# Mutations in an antibody Fv directed at a secreted protein

## The starting design

The starting design was an antibody Fv that sat across helices and strands of its target, a secreted protein or possibly one domain of it. All structures and effects on binding described here were computational predictions, presumably reasonable but never measured.

Target sequence: MFVTVVAVLCRLGASASGACVEEIVTDSNMTPEISMMQCAVGAQAPLAKWMGEHPIYHANWRLERYKCVPGHYEIKGRA

Starting design: VH: QVQLQESGPGLVKPSETLSLTCTVSGFSISDNAWHWVRQAPGKGLEWLGVILGDESSEYNTPFTSRLTISVDTSKNQFSLKLSSVTAADTAVYYCARLDSGAFDHWGQGTLVTVSS VL: EIVLTQSPDFQSVTPKEKVTITCRASQSIGFMLHWYQQKPDQSPKLLIKHASTLQSGIPSRFSGSGSGTDFTLTINSLEAEDAATYYCQQAYSTPWTFGQGTKLEIK

Modelled complex:
Amino acid sequence: MFVTVVAVLCRLGASASGACVEEIVTDSNMTPEISMMQCAVGAQAPLAKWMGEHPIYHANWRLERYKCVPGHYEIKGRA
Amino acid sequence: QVQLQESGPGLVKPSETLSLTCTVSGFSISDNAWHWVRQAPGKGLEWLGVILGDESSEYNTPFTSRLTISVDTSKNQFSLKLSSVTAADTAVYYCARLDSGAFDHWGQGTLVTVSS
Amino acid sequence: EIVLTQSPDFQSVTPKEKVTITCRASQSIGFMLHWYQQKPDQSPKLLIKHASTLQSGIPSRFSGSGSGTDFTLTINSLEAEDAATYYCQQAYSTPWTFGQGTKLEIK
């Protein structure tokens, strides 16, 4: 089954509580063998590493939440 | 809103099976991860295990031989069975929803006492 | 298994004062640490997720900080309703574990 891991990230210091972005952290193409269970209980360490190594999100951003999506995911940041 | 409610017997005899059901409302059980957590009287919290809507599950290591978590998507419920109970299994049992590694919704908890 | 050690175990505090509770992890967990509040005879309530993200509906006097092994929950101006036991929980790897708890009482 195809799985997509999506991060919801919000900028530190921004006053607008509703202004966050979505990013695809990984999916079944980039992380073969990823399952919904591995996402639900095992994605936290890879997500921490991904965010810490990210050229933009390594600083001045926080993780609001992440999503485990069965199937492909289309980023909803476009209006 | 999402609500979780535990139900089941509050008293279980030693060596028998503890059985609880969590009823979920306001959200489809198919779409998230559902957990059991317990708390012995005056003690801290202990994670027991997780189930997904596809019936896949994972249990905390001490419980792998005794614990079964199951899901009934048609009733929007998930359940816990813990076999061969002893007094050490006396606790308040909570069902909880996991979102992003955090338990954002909890049932009210139900005390289960293991006693002769 | 990742062990979380909270400090202090117990604290008696005057209203309006700043309260700091710490949680130390036995190994690095990045920012995958959550804080819960539990009042007597109630279920735990999520306060802070991912070390520093305030859960919706939680008063802004609560804040969290830290990464790696050392984490802090802060209550900037304690109110009487904040008397409770506070738990940290790691979500870095299974089995997920909780700290032993910190009980706050009001003087």

Residues were numbered sequentially along each chain, with HC and LC marking the antibody's heavy and light chains. On the helical side, HC Val50, HC Leu52, LC Thr94 and LC Trp96 covered a hydrophobic patch formed by target Met36, Met37 and Val41. Along the strand, HC Asp99 made a salt bridge with target Arg65, while HC Ser100, LC His50 and LC Thr53 hydrogen-bonded to the target backbone. LC Phe31 spanned both regions. A script chose the mutations, applying each set to the best design so far.

## Step 1: HC L98I/S100L and LC M32H

HC Leu98 grazed target Ala40, and LC Met32 rested against target Gln44 and Leu47. HC Ser100 lay against target Arg65 and Tyr66, hydrogen-bonding to the latter's backbone. With isoleucine at HC 98, leucine at HC 100 and histidine at LC 32, the design ranked far lower. No reliable binding arrangement emerged, and the loss could not be assigned to any one mutation.

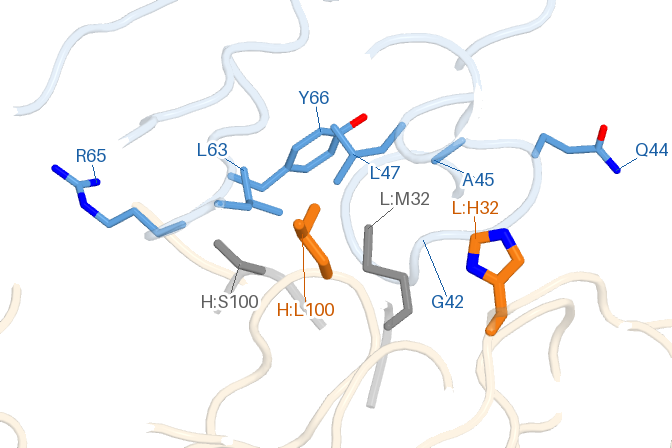
HC S100L and LC M32H near target Gln44, Leu47, Arg65 and Tyr66, with old side chains in gray, new ones in orange and target residues in blue. In every panel, a dashed line is a polar contact in that particular model; the text counts only contacts that most of the models share.

## Step 2: HC S56N/L98M/S100N

Asparagine replaced both HC Ser56, which brushed target Met37, and the strand-bound HC Ser100, while methionine replaced HC Leu98 near target Ala40. Predicted affinity was lower. The complex was too uncertain to interpret, although keeping HC 100 polar was evidently not enough in this combination.

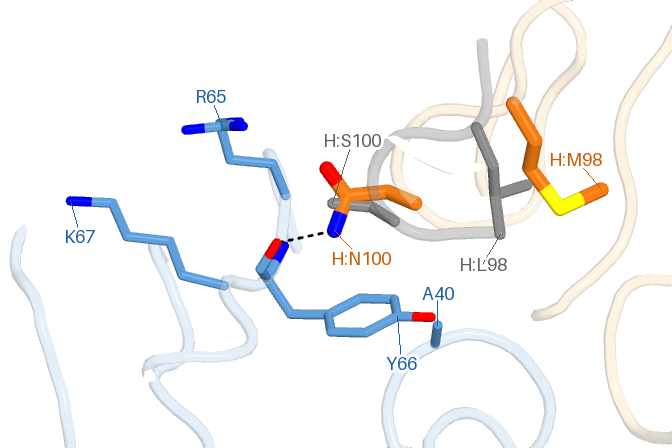
HC L98M/S100N beside target Ala40, Arg65 and Tyr66.

## Step 3: LC A91G

This mutation removed the methyl group of LC Ala91, which only just reached target Gln44. The design ranked about the same and was not kept. Glycine retained the marginal contact, suggesting that the methyl contributed little here.

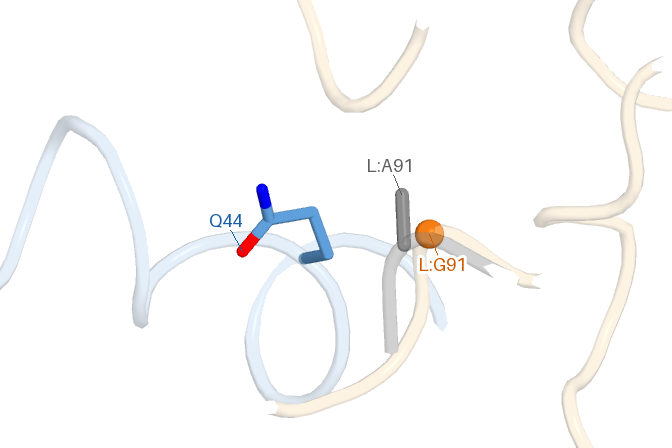
LC A91G beside target Gln44.

## Step 4: HC A102R

HC Ala102, which had no consistent target contact, became arginine. Predicted binding was essentially unchanged, so the starting design stood. The arginine hydrogen-bonded to the backbone of target Glu64, and LC Thr53 gained packing against target Arg62, but LC Met32 lost its hold on target Leu47. These changes may have offset one another.

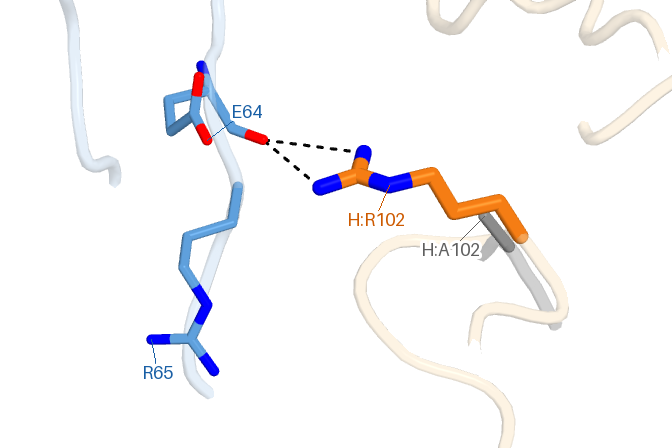
HC A102R with target Glu64 and Arg65.

## Step 5: HC S100I and LC F31W/T53S

HC Ser100, beside target Arg65 and Tyr66, became isoleucine. LC Phe31, against target Ala48, Met51 and Leu63, became tryptophan, and LC Thr53, hydrogen-bonded to target Arg62 and the Leu63 backbone, became serine. The variant scored far below the starting design and could not be placed dependably on the target. All three mutations altered strand contacts, so any might have contributed.

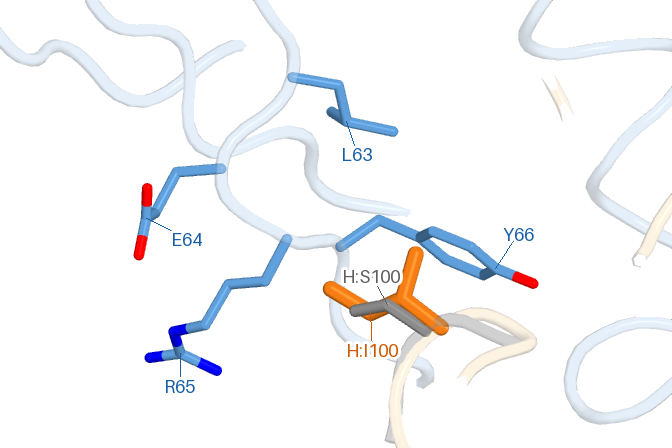
HC S100I alongside target Leu63 to Tyr66.

## Step 6: HC G101Q

Glutamine replaced HC Gly101, which lightly contacted target Gln44 and Tyr66. This single mutation was predicted to diminish binding greatly, and it left the complex poorly defined. Glycine needs little room and permits unusual backbone angles, and the CDR-H3 loop may have depended on either property.

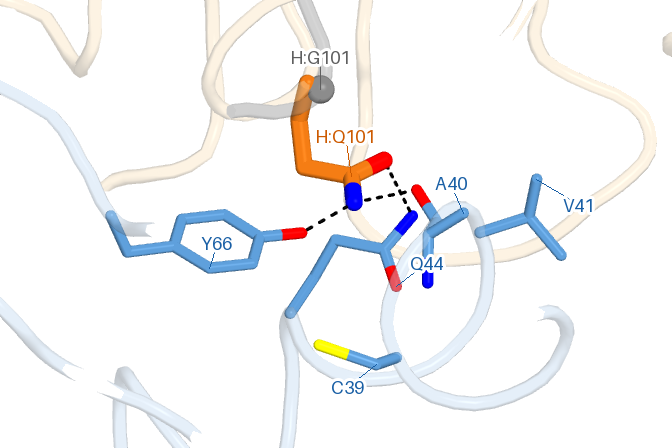
HC G101Q among target Ala40, Val41, Gln44 and Tyr66.

## Step 7: HC S57L/S100I and LC Y92F

HC Ser57, at the edge of target Met37, became leucine, and HC Ser100 on the target strand again became isoleucine. LC Tyr92, resting on target Ala45, lost its hydroxyl. The design was predicted to bind far worse, with no trustworthy pose. Losing HC Ser100 was a recurring suspect, but the accompanying mutations obscured its role.

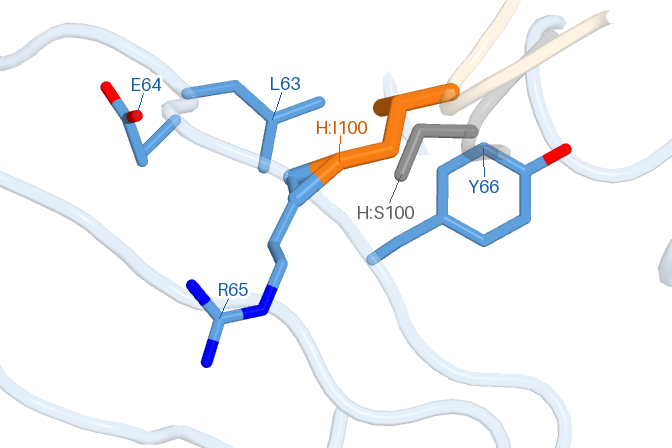
HC S100I facing target Glu64, Arg65 and Tyr66.

## Step 8: HC E58R/S100I and LC F31Y

The same isoleucine substitution was combined with arginine at HC Glu58, which skimmed target Met37 and Val41, and tyrosine at LC Phe31, which contacted target Ala48, Met51 and Leu63. This variant ranked lower than the starting design. The drop was smaller than in the earlier isoleucine variants, but the uncertain structure offered no explanation.

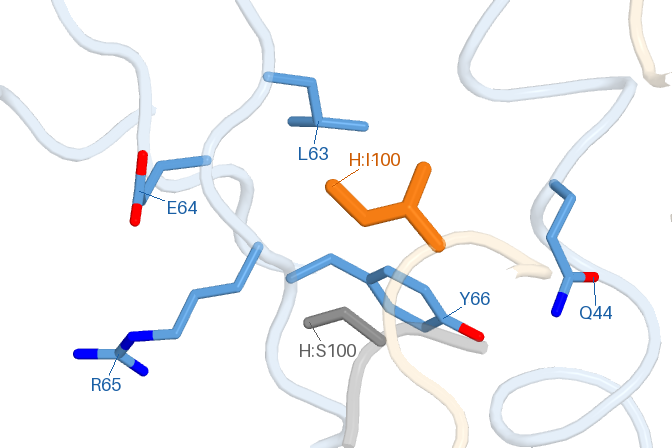
HC S100I with target Gln44 and Leu63 to Tyr66.

## Step 9: LC W96Y

LC Trp96, which lay against target Val41, became tyrosine. Predicted affinity was higher, and this became the best design so far. The tyrosine preserved the packing and added a hydrogen bond to the backbone of target Val41. A smaller ring tipped with a hydroxyl probably suited a site where a hydrophobic side chain adjoined accessible polar backbone.

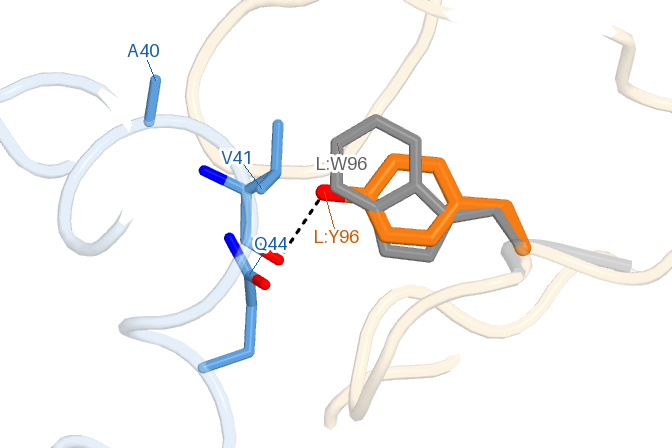
LC W96Y near target Ala40, Val41 and Gln44.

## Step 10: HC V50W

Tryptophan replaced HC Val50, which sat against target Met37 and Val41. The result scored below the best design so far. Tryptophan reached the same two residues, but HC Leu52 lost its packing against target Met36, and LC Thr94 and Tyr96 lost theirs against target Val41. The large ring seemingly crowded its neighbours off the patch.

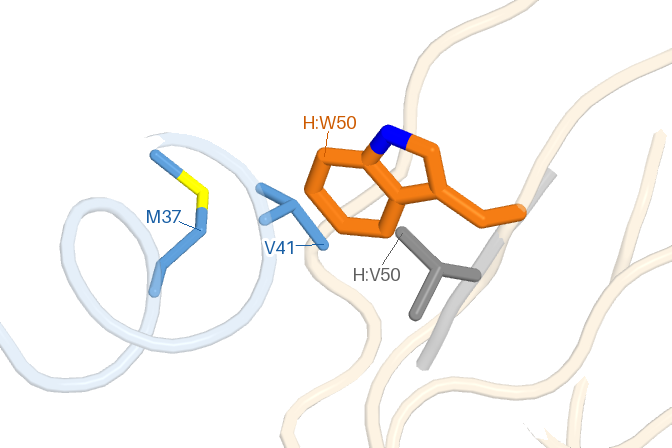
HC V50W with target Met37 and Val41.

## Step 11: HC S100Y

HC Ser100, which contacted target Arg65 and bonded to the Tyr66 backbone, was mutated alone, to tyrosine. Predicted affinity was far lower, and the Fv found no well-defined position. Excess bulk, loss of the hydrogen bond or both could have been responsible. A need for a small residue would also fit the leucine, isoleucine and asparagine variants, though those carried other mutations.

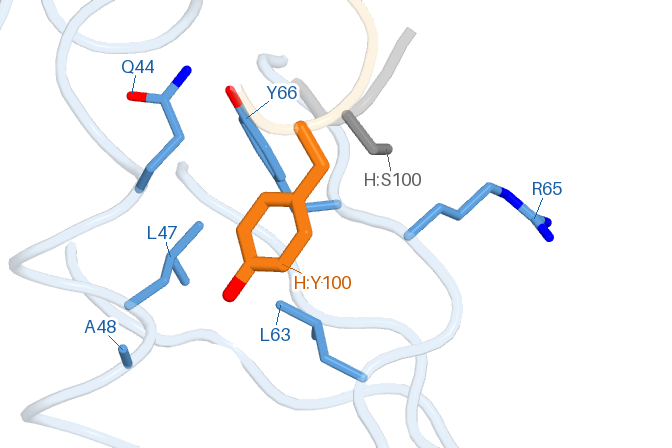
HC S100Y among target Gln44, Leu47, Leu63, Arg65 and Tyr66.

## Step 12: LC A91G

LC Ala91, still in faint contact with target Gln44, again became glycine, now alongside LC Tyr96. The ranking hardly moved, and alanine stayed. The contact remained faint, so removing the methyl alone apparently did little.

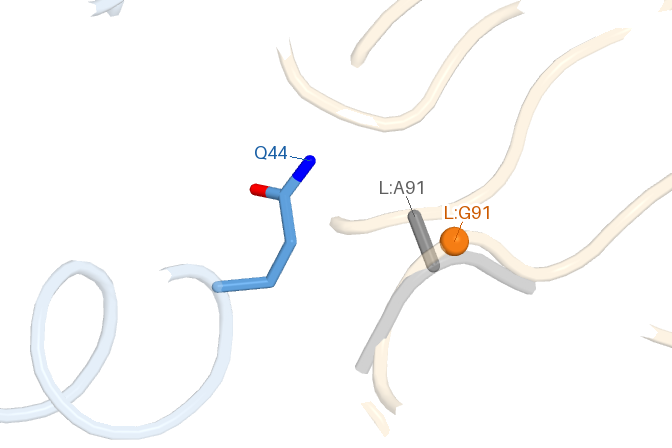
LC A91G next to target Gln44.

## Step 13: HC E58K

Lysine reversed the charge of HC Glu58, on the fringe of target Met37 and Val41. The mutation was predicted to boost binding and was carried forward. Lysine touched the same residues just as lightly, so the contacts did not explain the gain. Longer-range electrostatics may have helped, in which case any similar benefit from arginine in step 8 was masked by the other mutations.

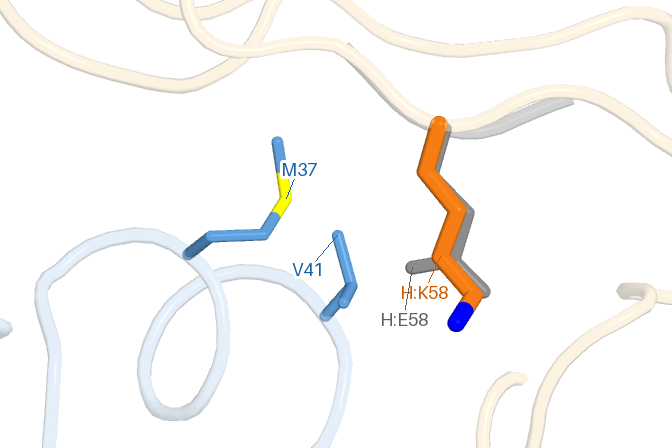
HC E58K near target Met37 and Val41.

## Step 14: LC G30E/M32F/A91G

LC Gly30 had no stable target contact, LC Met32 now lay against target Gln44, Leu47 and Ala48, and LC Ala91 grazed target Val41 and Gln44. With glutamate, phenylalanine and glycine in their respective places, the design ranked higher, and all three were kept.

LC Glu30 packed against target Ala48, a contact that LC Phe31 gave up, and LC Phe32 bridged target Gln44 and Leu63. Target Gln44 also gained hydrogen bonds with the LC Gly91 backbone and LC Tyr96. Since glycine alone had twice been neutral, its new bond probably depended on the neighbouring mutations.

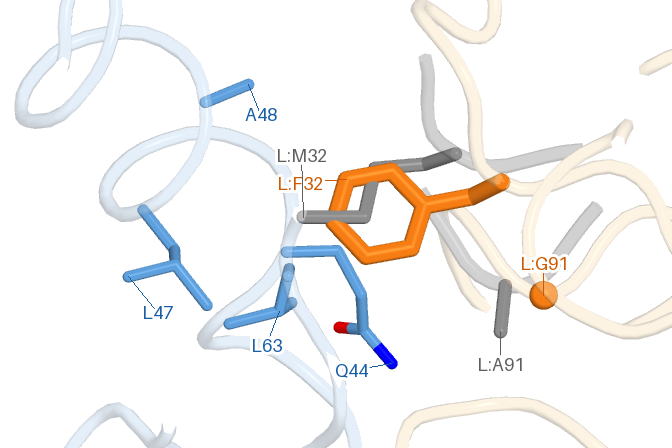
LC M32F/A91G with target Gln44, Leu47, Ala48 and Leu63.

## Step 15: HC A33I/L98D/A102R

HC Ala33 only just reached target Ala40, HC Leu98 brushed target Ala40 and Val41, and HC Ala102 made no lasting contact. They became isoleucine, aspartate and arginine, respectively. The variant was predicted to bind better and was retained.

HC Ile33 packed against target Ala40, plausibly filling space that alanine had left, while HC Asp98 had no regular target partner. HC Arg102 again bonded to the backbone of target Glu64, and LC Lys49 exchanged its own bond to that backbone for a salt bridge with the same residue. Arginine alone had been neutral in step 4, and no single mutation could be credited here.

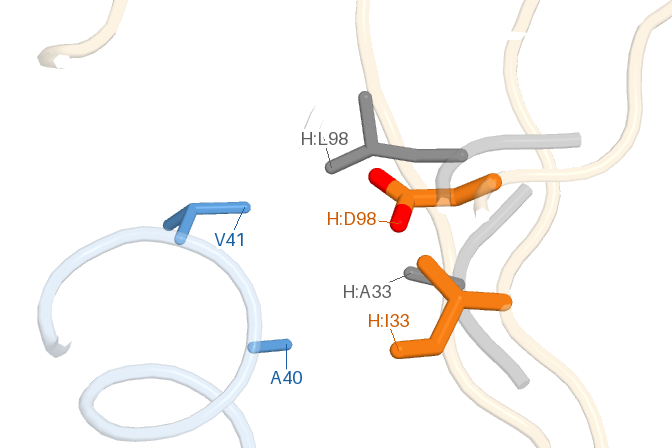
HC A33I/L98D beside target Ala40 and Val41.

## The final design

The best design overall combined HC A33I/E58K/L98D/A102R with LC G30E/M32F/A91G/W96Y. It ranked far higher than the starting design, and its interface was predicted with confidence.

Final sequence: VH: QVQLQESGPGLVKPSETLSLTCTVSGFSISDNIWHWVRQAPGKGLEWLGVILGDESSKYNTPFTSRLTISVDTSKNQFSLKLSSVTAADTAVYYCARDDSGRFDHWGQGTLVTVSS VL: EIVLTQSPDFQSVTPKEKVTITCRASQSIEFFLHWYQQKPDQSPKLLIKHASTLQSGIPSRFSGSGSGTDFTLTINSLEAEDAATYYCQQGYSTPYTFGQGTKLEIK

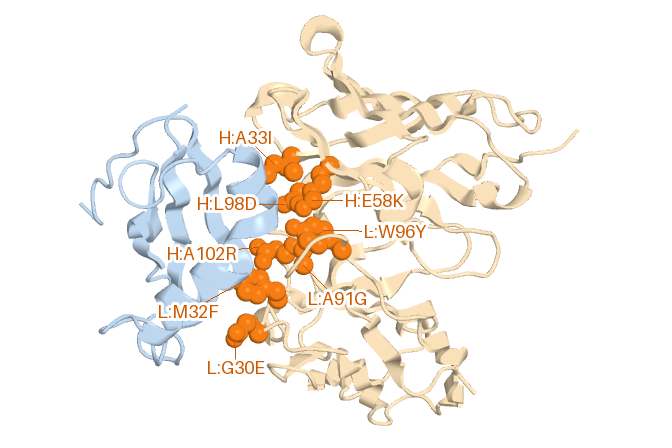
The whole final complex, with the target in pale blue, the binder in pale orange and side chains that differ from the start as orange spheres.

## What the target wanted from a binder

Along the strand, the predictions favored backbone hydrogen bonds and complementary charges. LC His50, HC Arg102 and HC Ser100 bonded to the backbone of target Leu63, Glu64 and Tyr66, respectively, while acidic HC Asp99 paired with target Arg65 and basic LC Lys49 with target Glu64.

Over the helices, they favored moderately sized aliphatic residues at HC 33, 50 and 52, covering target Met36, Met37 and Ala40, with lysine at HC 58 alongside. Target Val41 was held by LC Thr94 and Tyr96. Target Gln44 suited both aromatic packing, from LC Phe32 and Tyr92, and hydrogen bonds, from LC Tyr96 and the LC Gly91 backbone. Phenylalanines at LC 31 and 32 linked the helical surface to target Leu63.

The predictions argued against adding bulk where small residues already fitted, most directly tyrosine at HC 100, glutamine at HC 101 and tryptophan at HC 50. Every variant that replaced HC Ser100 or Gly101 ranked lower, making this compact pair the clearest feature to preserve.